# Mutational analysis of a minibinder against a VapC45 PIN-like protein

The binder covered an arginine-rich helix of the target, a bacterial VapC45 PIN-like domain-containing protein, together with nearby loops and part of a strand. This surface mixed positive charge with nonpolar side chains and exposed backbone. All complexes were modelled, so both structures and binding outcomes are predictions rather than measurements.

Target sequence: MSAASFTSTPRRQSYTFFVDRDLGRKIVPQALRDAGAQVEIHDDHFPQGALDAEWLPEVGRRGWVLVTKDREIRYRAAEREALLNAGVRAFVLRTRGLSGPDNAQILVRALPRMVRFCIGNPPPFIAAVLPSGGVTMLFRESRRRRRRRRAPRS

Starting binder, 68 residues: MPFEFLKGKDPDEMSDSFLFNFIDTILDGNPEQASPEDISAAVRQLEKNPELRAYFPDSELESLKRRQ

Here is the predicted structure of the unmutated complex.
């Protein structure tokens, strides 16, 4: 409620970012909030032991935008498909060995780009956030939706 | 020739989602890959379309202008 009373640009689209446990519960979420983002964190909504199969569909239904660390999603098809099948927009931060504050700084720099990317790209997708704050598409469609039906005839 | 994103398309007739992707590809990409024509078109669109412009911090527009 109070955020709406401070808005000076009423026609802007906004998104709720859901920060995965891999990015921590304090520094990244607070930095994004300080930059003006609406942020939810995993542990406020799901048990700490919840499996990805349990919370990803709920994140997708709520239309929340997942922010997480790069966990080899590009190379592990099962993890990639779970995100895409849940209907989720996901941004994976591609950094190595950086501190929580450094990761937060990158995500804050990327925040306007992530918003524009969401407007320009319907769910689902998986995109990378680079150390520069840049954003690039990695995957956008489940294999199940792209599969051709040729087995009966050809 | 580097990036030819527009390739015959009229930016004035493109959706906001297309323009976001177009401008962000220039901002996030290798500076040598964007053509001078594409950079100028991005600046023109940001300067003439206030609804589009509101989504880009001033620093991003200034970055594009420095590359013209």
């Amino acid at each position: 409620m109070s955020a709406a009373s401070f808005t000076s640009t009423p026609r802007r689209q906004s998104y709720t970012f859901f920060v995965d446990r891999d990015l921590g519960r304090k520094i990244v979420p607070q930095a994004l909030r300080d930059a003006g983002a609406q942020v939810e964190i995993h542990d406020d909504h799901f048990p700490q032991g919840a499996l990805d199969a349990e919370w990803l569909p709920e994140v997708g239904r709520r239309g929340w935008v997942l922010v997480t660390k790069d966990r080899e999603i590009r190379y592990r098809a099962a993890e990639r498909e779970a995100l895409l099948n849940a209907g989720v927009r996901a941004f994976v931060l591609r950094t190595r060995g950086l501190s929580g504050p450094d990761n937060a700084q990158i995500l804050v720099r990327a925040l306007p780009r992530m918003v524009r990317f969401c407007i320009g790209n319907p769910p689902p997708f998986i995109a990378a956030v680079l150390p520069s704050g840049g954003v690039t598409m990695l995957f956008r469609e489940s294999r199940r939706r792209r599969r051709r039906r040729r087995a009966p005839r050809s | 020739m580097p990036f030819e994103f527009l390739k015959g398309k009229d930016p004035d007739e493109m959706s906001d989602s297309f323009l976001f992707n177009f401008i962000d590809t220039i901002l996030d990409g290798n500076p040598e890959q964007a053509s001078p024509e594409d950079i100028s078109a991005a600046v023109r669109q940001l300067e003439k379309n206030p609804e589009l412009r509101a989504y880009f911090p001033d620093s991003e527009l200034e970055s594009l202008k420095r590359r013209q």

In the starting model, binder Phe20, Tyr55 and Phe56 lay against target Arg116, while binder Asp24, Asp28 and Glu60 paired with target Arg113 or Arg116. Each design was made from, and compared with, the best one so far, called the parent sequence. All mutations were in the binder.

## 1. Positions 24, 55 and 56

The bottom line on Asp24 to Gln, Tyr55 to Lys and Phe56 to Tyr was poorer predicted binding. In the parent sequence, Asp24 formed a salt bridge with target Arg116, and both aromatic rings rested on that arginine. The design could not be placed reliably and was dropped. Removing an acid and adding a lysine probably suited this positive surface poorly.

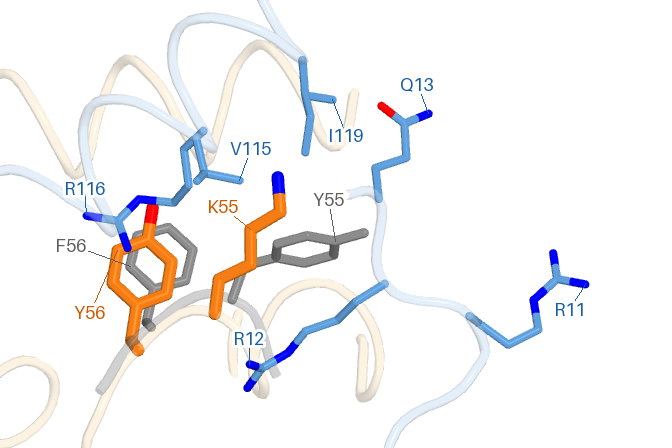
Tyr55 to Lys and Phe56 to Tyr, overlaid on the parent's pose near target Arg12, Arg116 and Ile119, with old side chains gray, new ones orange and target residues blue. Throughout, dashed lines are the polar contacts of just the one model drawn; a bond that most other predictions lack is treated as absent in the text.

## 2. Positions 34 and 59

The Ala34 to Val and Ser59 to Glu substitutions enhanced predicted affinity, and this design became the parent sequence. Neither position, one in a loop and one in helix 5, held a steady target contact before or after. Added negative charge may have complemented the basic target, but the contacts did not explain the gain.

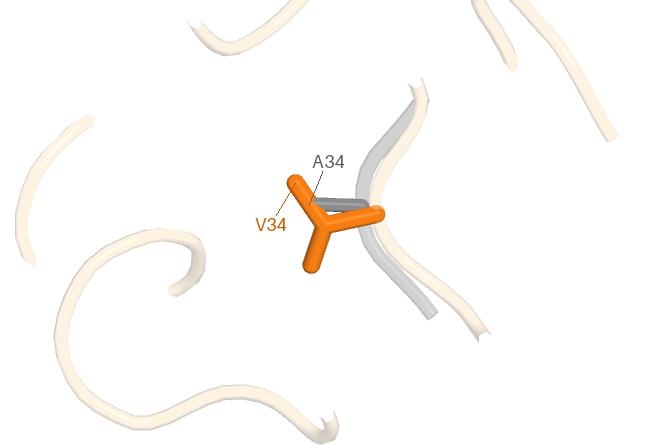
Ala34 to Val, with the old binder overlaid on the new pose and no target residue close enough to draw.

## 3. Positions 20 and 60

The design with Phe20 to His and Glu60 to Phe was classed as strongly affinity-lowering in the predictions. Phe20, in helix 2, had packed against target Arg116 and Ile119, and Glu60 had formed salt bridges with Arg113 and Arg116. A more polar ring and the loss of an acid plausibly weakened both interactions. No dependable pose emerged, and the parent sequence was retained.

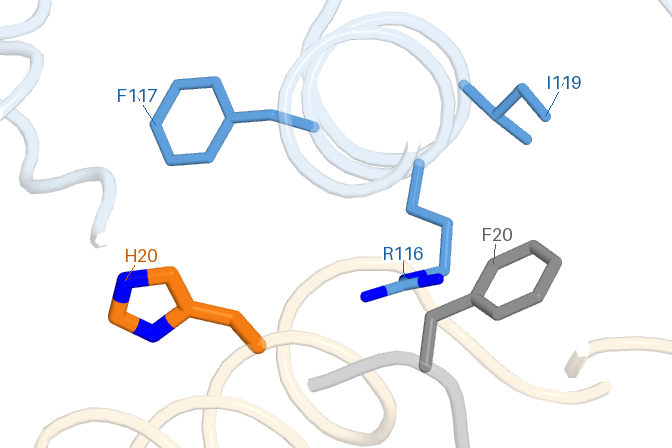
Phe20 to His, overlaid on the parent's pose beside target Arg116, Phe117 and Ile119.

## 4. Positions 18, 31 and 61

Binding was modelled for Phe18 to Glu, Pro31 to Ala and Leu61 to Phe, which together helped greatly. None of these positions touched the target consistently in either model, so the contacts offered no explanation. Effects on the binder's fold or net charge were possible. All three mutations were carried forward.

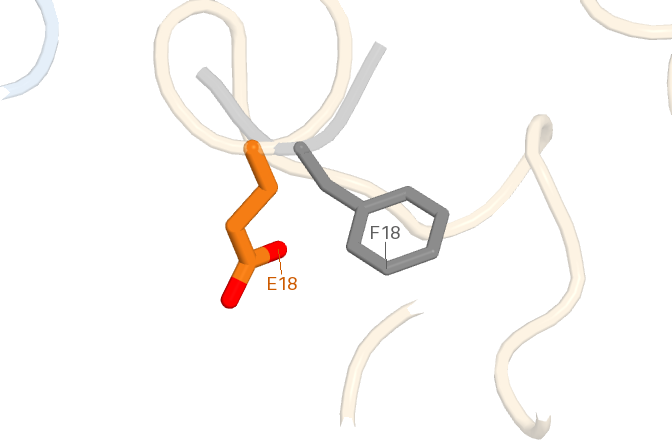
Phe18 to Glu, with no target residue near enough to show.

## 5. Positions 20 and 56

Once Phe20 to Tyr and Phe56 to Tyr were made, the predicted interaction was severely undermined. Both phenylalanines had lain against target Arg116, and the design had no reliable pose. Each mutation added only a hydroxyl, suggesting that at least one site lacked room or a partner for a polar group. Neither was kept.

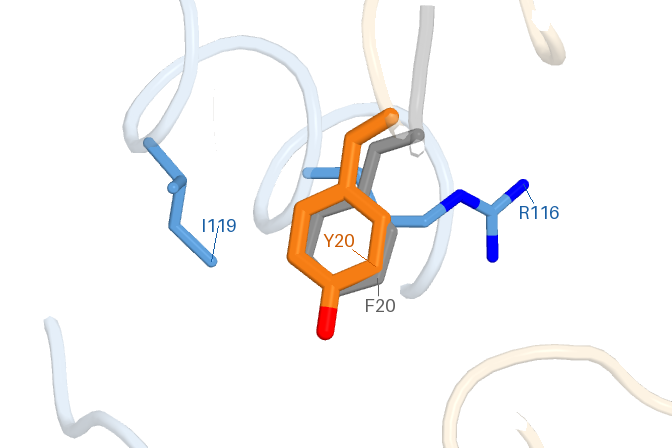
Phe20 to Tyr beside target Arg116 and Ile119.

## 6. Position 56

Phe56 to Glu, compared with the parent sequence, was predicted to reduce affinity sharply. This loop residue had packed on target Arg116, and without its ring the binder's placement became uncertain. Although glutamate can pair with arginine, this single mutation suggested that the site needed a nonpolar surface more than another charge. Phe56 was retained.

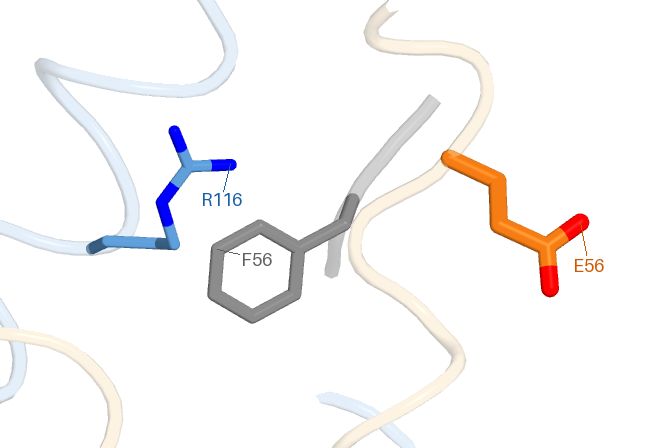
Phe56 to Glu, overlaid on the parent's pose next to target Arg116.

## 7. Positions 20, 27 and 50

For Phe20 to Ile, Leu27 to Arg and Pro50 to Glu, the result was much poorer predicted binding. Leu27 had only grazed target Arg113, and Pro50 had no steady contact. An arginine at 27 may have repelled Arg113, while isoleucine lacked the flat face that Phe20 presented to Arg116. The design gave no trustworthy pose and was set aside.

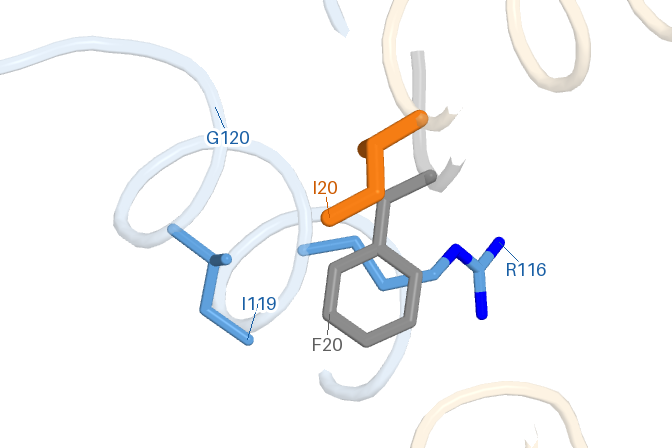
Phe20 to Ile near target Arg116, Ile119 and Gly120.

## 8. Positions 55 and 56

The Tyr55 to Phe and Phe56 to Met substitutions greatly reduced predicted affinity. Tyr55, in helix 4, had packed against target Arg12, Val115, Arg116 and Ile119. Its side chain hydrogen-bonded to the Gln13 backbone, and its own backbone to Arg116. Phenylalanine lacked the hydroxyl for the Gln13 bond, and methionine removed the neighbouring ring; either could explain the unresolved pose. The parent sequence stood.

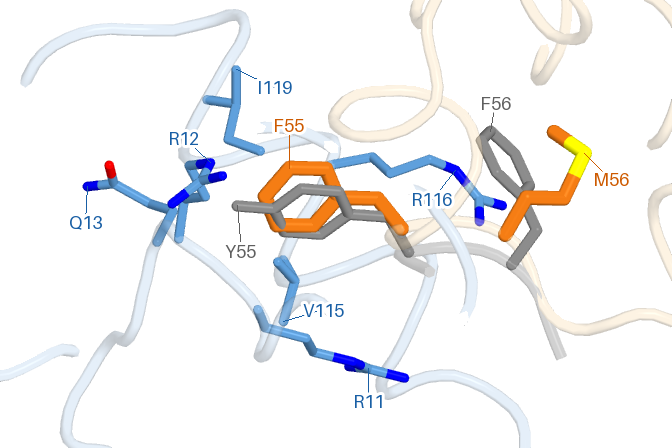
Tyr55 to Phe and Phe56 to Met near target Arg12, Gln13, Val115, Arg116 and Ile119.

## 9. Positions 55 and 60

The design carrying Tyr55 to Trp and Glu60 to Tyr was computed to be strongly affinity-lowering. Glu60 had rested on target Pro112 while bridging Arg113 and Arg116, a charge pairing that tyrosine could not supply. Tryptophan may also have been too bulky for the Tyr55 site. The models did not settle on a pose, and both mutations were discarded.

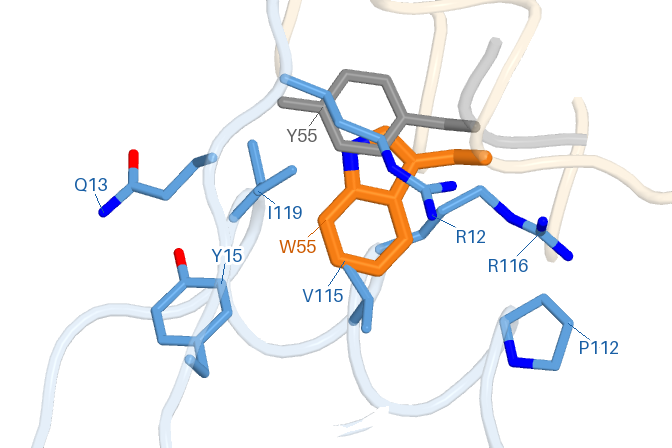
Tyr55 to Trp, overlaid on the parent's pose among target Arg12, Gln13, Val115 and Arg116.

## 10. Positions 55 and 57

Binding was predicted for Tyr55 to Phe with Pro57 to Leu, which hurt it considerably. The hydroxyl that reached the target Gln13 backbone was again absent. Pro57 had packed on target Pro112, and leucine may have loosened the loop that also carried Phe56. The design could not be positioned with confidence and was not kept.

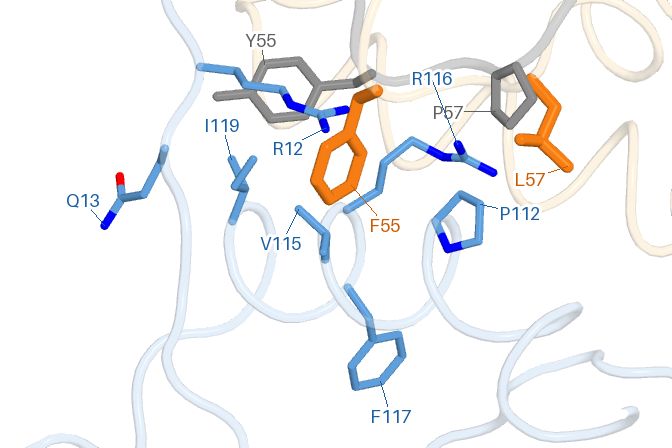
Tyr55 to Phe and Pro57 to Leu, overlaid on the parent's pose near target Gln13, Pro112 and Arg116.

## 11. Position 17

Once Ser17 to Gly was made, the modelled interaction was strengthened. Ser17, in helix 2, had brushed target Gly120, and glycine lightly touched both Ile119 and Gly120. Nearby, binder Asn21 gained hydrogen bonds to the Gly120 backbone and to Asn121. Removing the side chain probably let the two helices sit closer together. This design became the parent sequence.

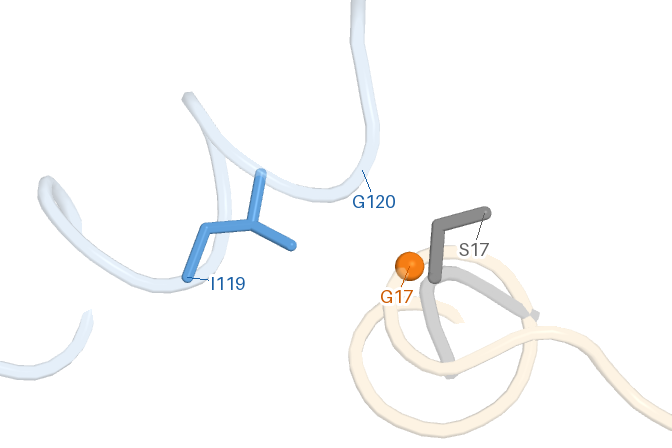
Ser17 to Gly beside target Ile119 and Gly120.

## 12. Positions 20, 24 and 51

Phe20 to Tyr, Asp24 to Gly and Glu51 to Arg, relative to the parent sequence, were predicted to reduce affinity greatly. Asp24 had formed salt bridges with target Arg113 and Arg116, and Glu51 had skimmed the target loop from Pro10 to Arg12. Losing both acids and adding an arginine probably opposed the target's charge, alongside any cost at Phe20. No reliable pose remained, and the design was dropped.

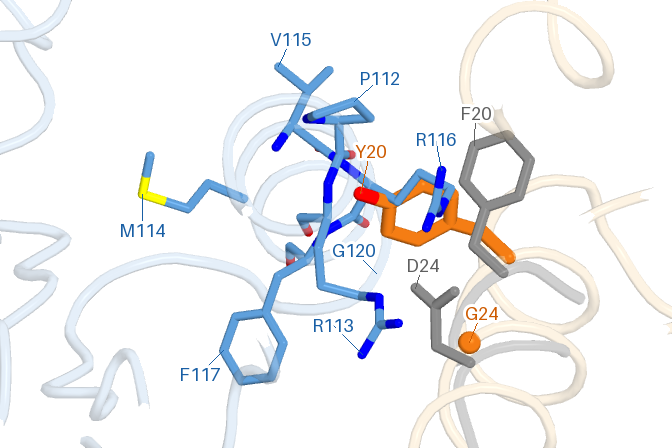
Phe20 to Tyr and Asp24 to Gly, overlaid on the parent's pose near target Arg113, Arg116 and Gly120.

## 13. Positions 17, 20 and 56

The net effect of Gly17 to Ala, Phe20 to Ala and Phe56 to Leu was far poorer predicted binding. Ala17 packed on target Gly120 and Leu56 still lay on Arg116, but Ala20 made only glancing contact with Arg116, Ile119 and Gly120. Binder Tyr55, although unchanged, lost its packing on Arg12 and Arg116. This suggested that the aromatic residues supported one another as a cluster. The parent sequence was retained.

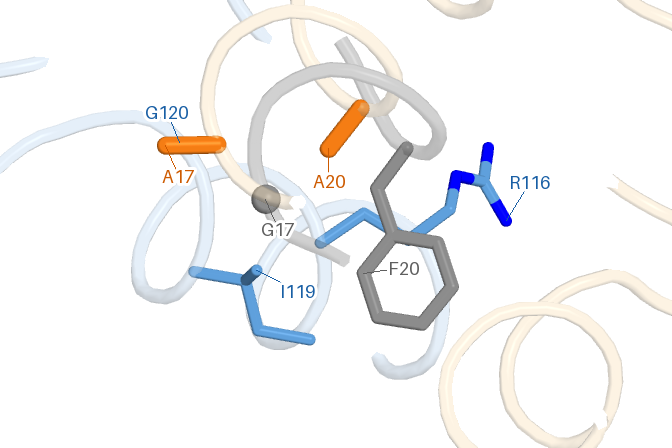
Phe20 to Ala and Gly17 to Ala near target Arg116, Ile119 and Gly120.

## 14. Positions 12 and 28

The Asp12 to Ala and Asp28 to Gln substitutions enhanced predicted affinity, and both were carried forward. Binder position 12, in a loop, had no steady contact in either form. Gln28 gave up the aspartate's salt bridge with target Arg113, instead packing on Gly134 and hydrogen-bonding to the Val135 backbone, as Asp28 had in the starting model. The longer amide may have reached this strand more readily, although its contribution was not isolated.

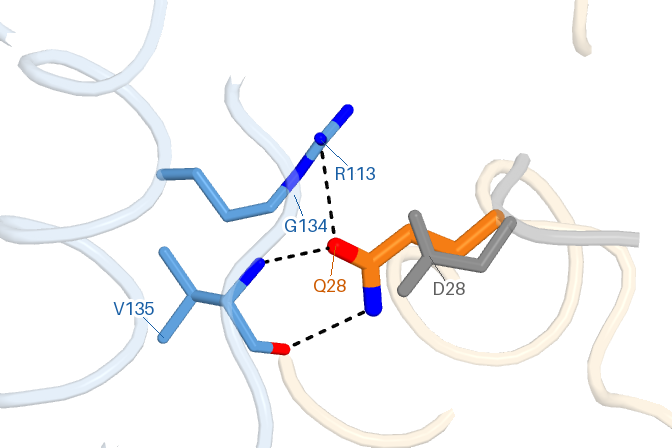
Asp28 to Gln near target Arg113, Gly134 and Val135.

## 15. Positions 28, 51 and 54

The design with Gln28 to Arg, Glu51 to Arg and Ala54 to Leu was predicted to be strongly affinity-lowering. Gln28 had bound the target strand, Glu51 had lain near Arg11 and Arg12, and the Ala54 backbone had hydrogen-bonded to Arg12. The new arginines probably met repulsion, and leucine may have crowded the target loop. The pose was indeterminate, and the mutations were not kept.

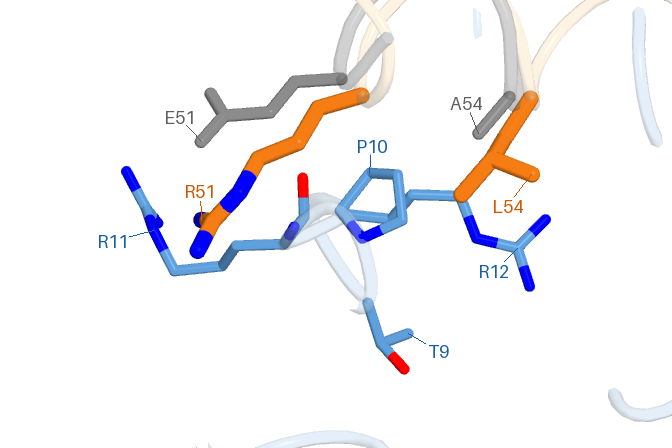
Glu51 to Arg and Ala54 to Leu, overlaid on the parent's pose beside target Pro10, Arg11 and Arg12.

## 16. Positions 51 and 55

Binding was computed for Glu51 to Asp with Tyr55 to Phe, which hurt it greatly. Aspartate preserved the charge at a position that touched the target only lightly, so the lost tyrosine hydroxyl was the likelier cause, though it was never removed alone. The design lacked a dependable pose, and the parent sequence stood.

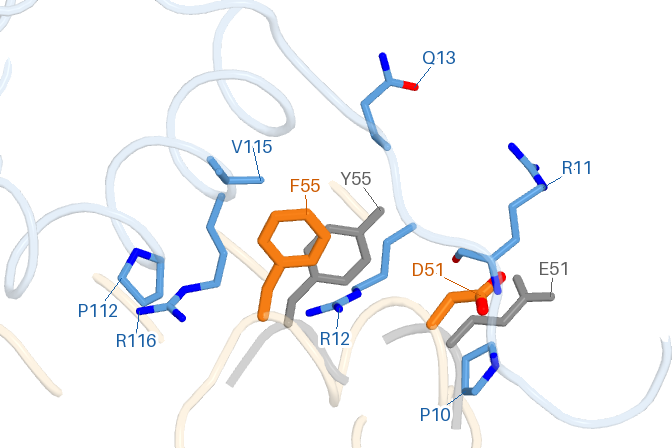
Tyr55 to Phe and Glu51 to Asp, overlaid on the parent's pose near target Arg11, Arg12, Gln13 and Arg116.

## 17. Positions 21 and 51

Once Asn21 to Tyr and Glu51 to Trp were made, the predicted interaction was badly undermined. Asn21 had packed on target Gly120 and hydrogen-bonded to its backbone and to Asn121. Tyrosine was probably too large for that close approach, while tryptophan removed an acid beside the target's basic loop. No convincing pose was found, and the design was discarded.

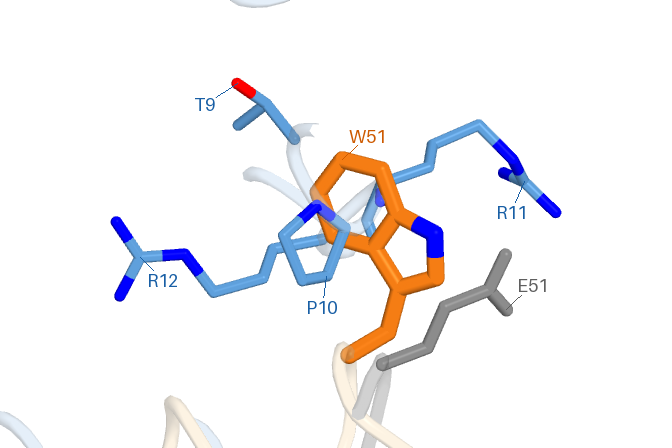
Glu51 to Trp, overlaid on the parent's pose beside target Pro10, Arg11 and Arg12.

## Best design and target preferences

Design 14 was the best overall, with a confidently modelled interface and far better predicted binding than the start. It carried Asp12 to Ala, Ser17 to Gly, Phe18 to Glu, Asp28 to Gln, Pro31 to Ala, Ala34 to Val, Ser59 to Glu and Leu61 to Phe.

Final sequence: MPFEFLKGKDPAEMSDGELFNFIDTILQGNAEQVSPEDISAAVRQLEKNPELRAYFPDEEFESLKRRQ

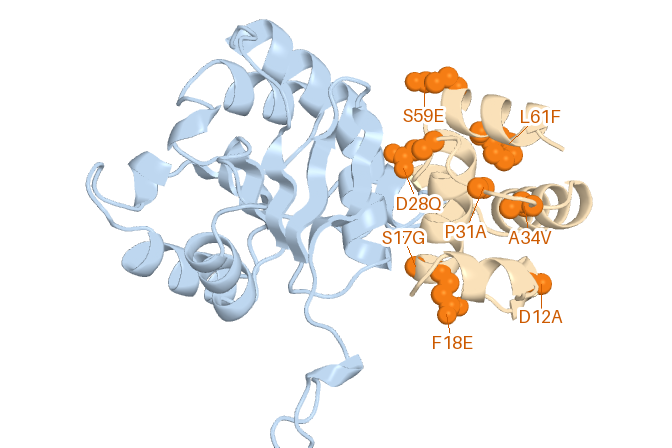
The final complex, with the target pale blue, the binder pale orange and side chains that differ from the start as orange spheres.

The predictions favored an interface centred on target Arg116, with binder Phe20, Tyr55 and Phe56 packed against it, Asp24 paired with it, and Glu60 bridging it and Arg113. Tyrosine suited position 55, apparently because its hydroxyl reached the target Gln13 backbone. Around this core, the models favored glycine at 17, a compact amide at 21 for target Gly120 and Asn121, glutamine at 28 for the Val135 backbone, and proline at 57 against Pro112. Some of the gain came from positions without steady target contacts and remained unexplained.

Most mutations were tested in combination, so these preferences were largely inferred. The predictions argued against replacing the three aromatic residues, even conservatively, removing the acids at 24 and 60, adding bulk at 21 or 54, or placing positive charge opposite the target's arginines.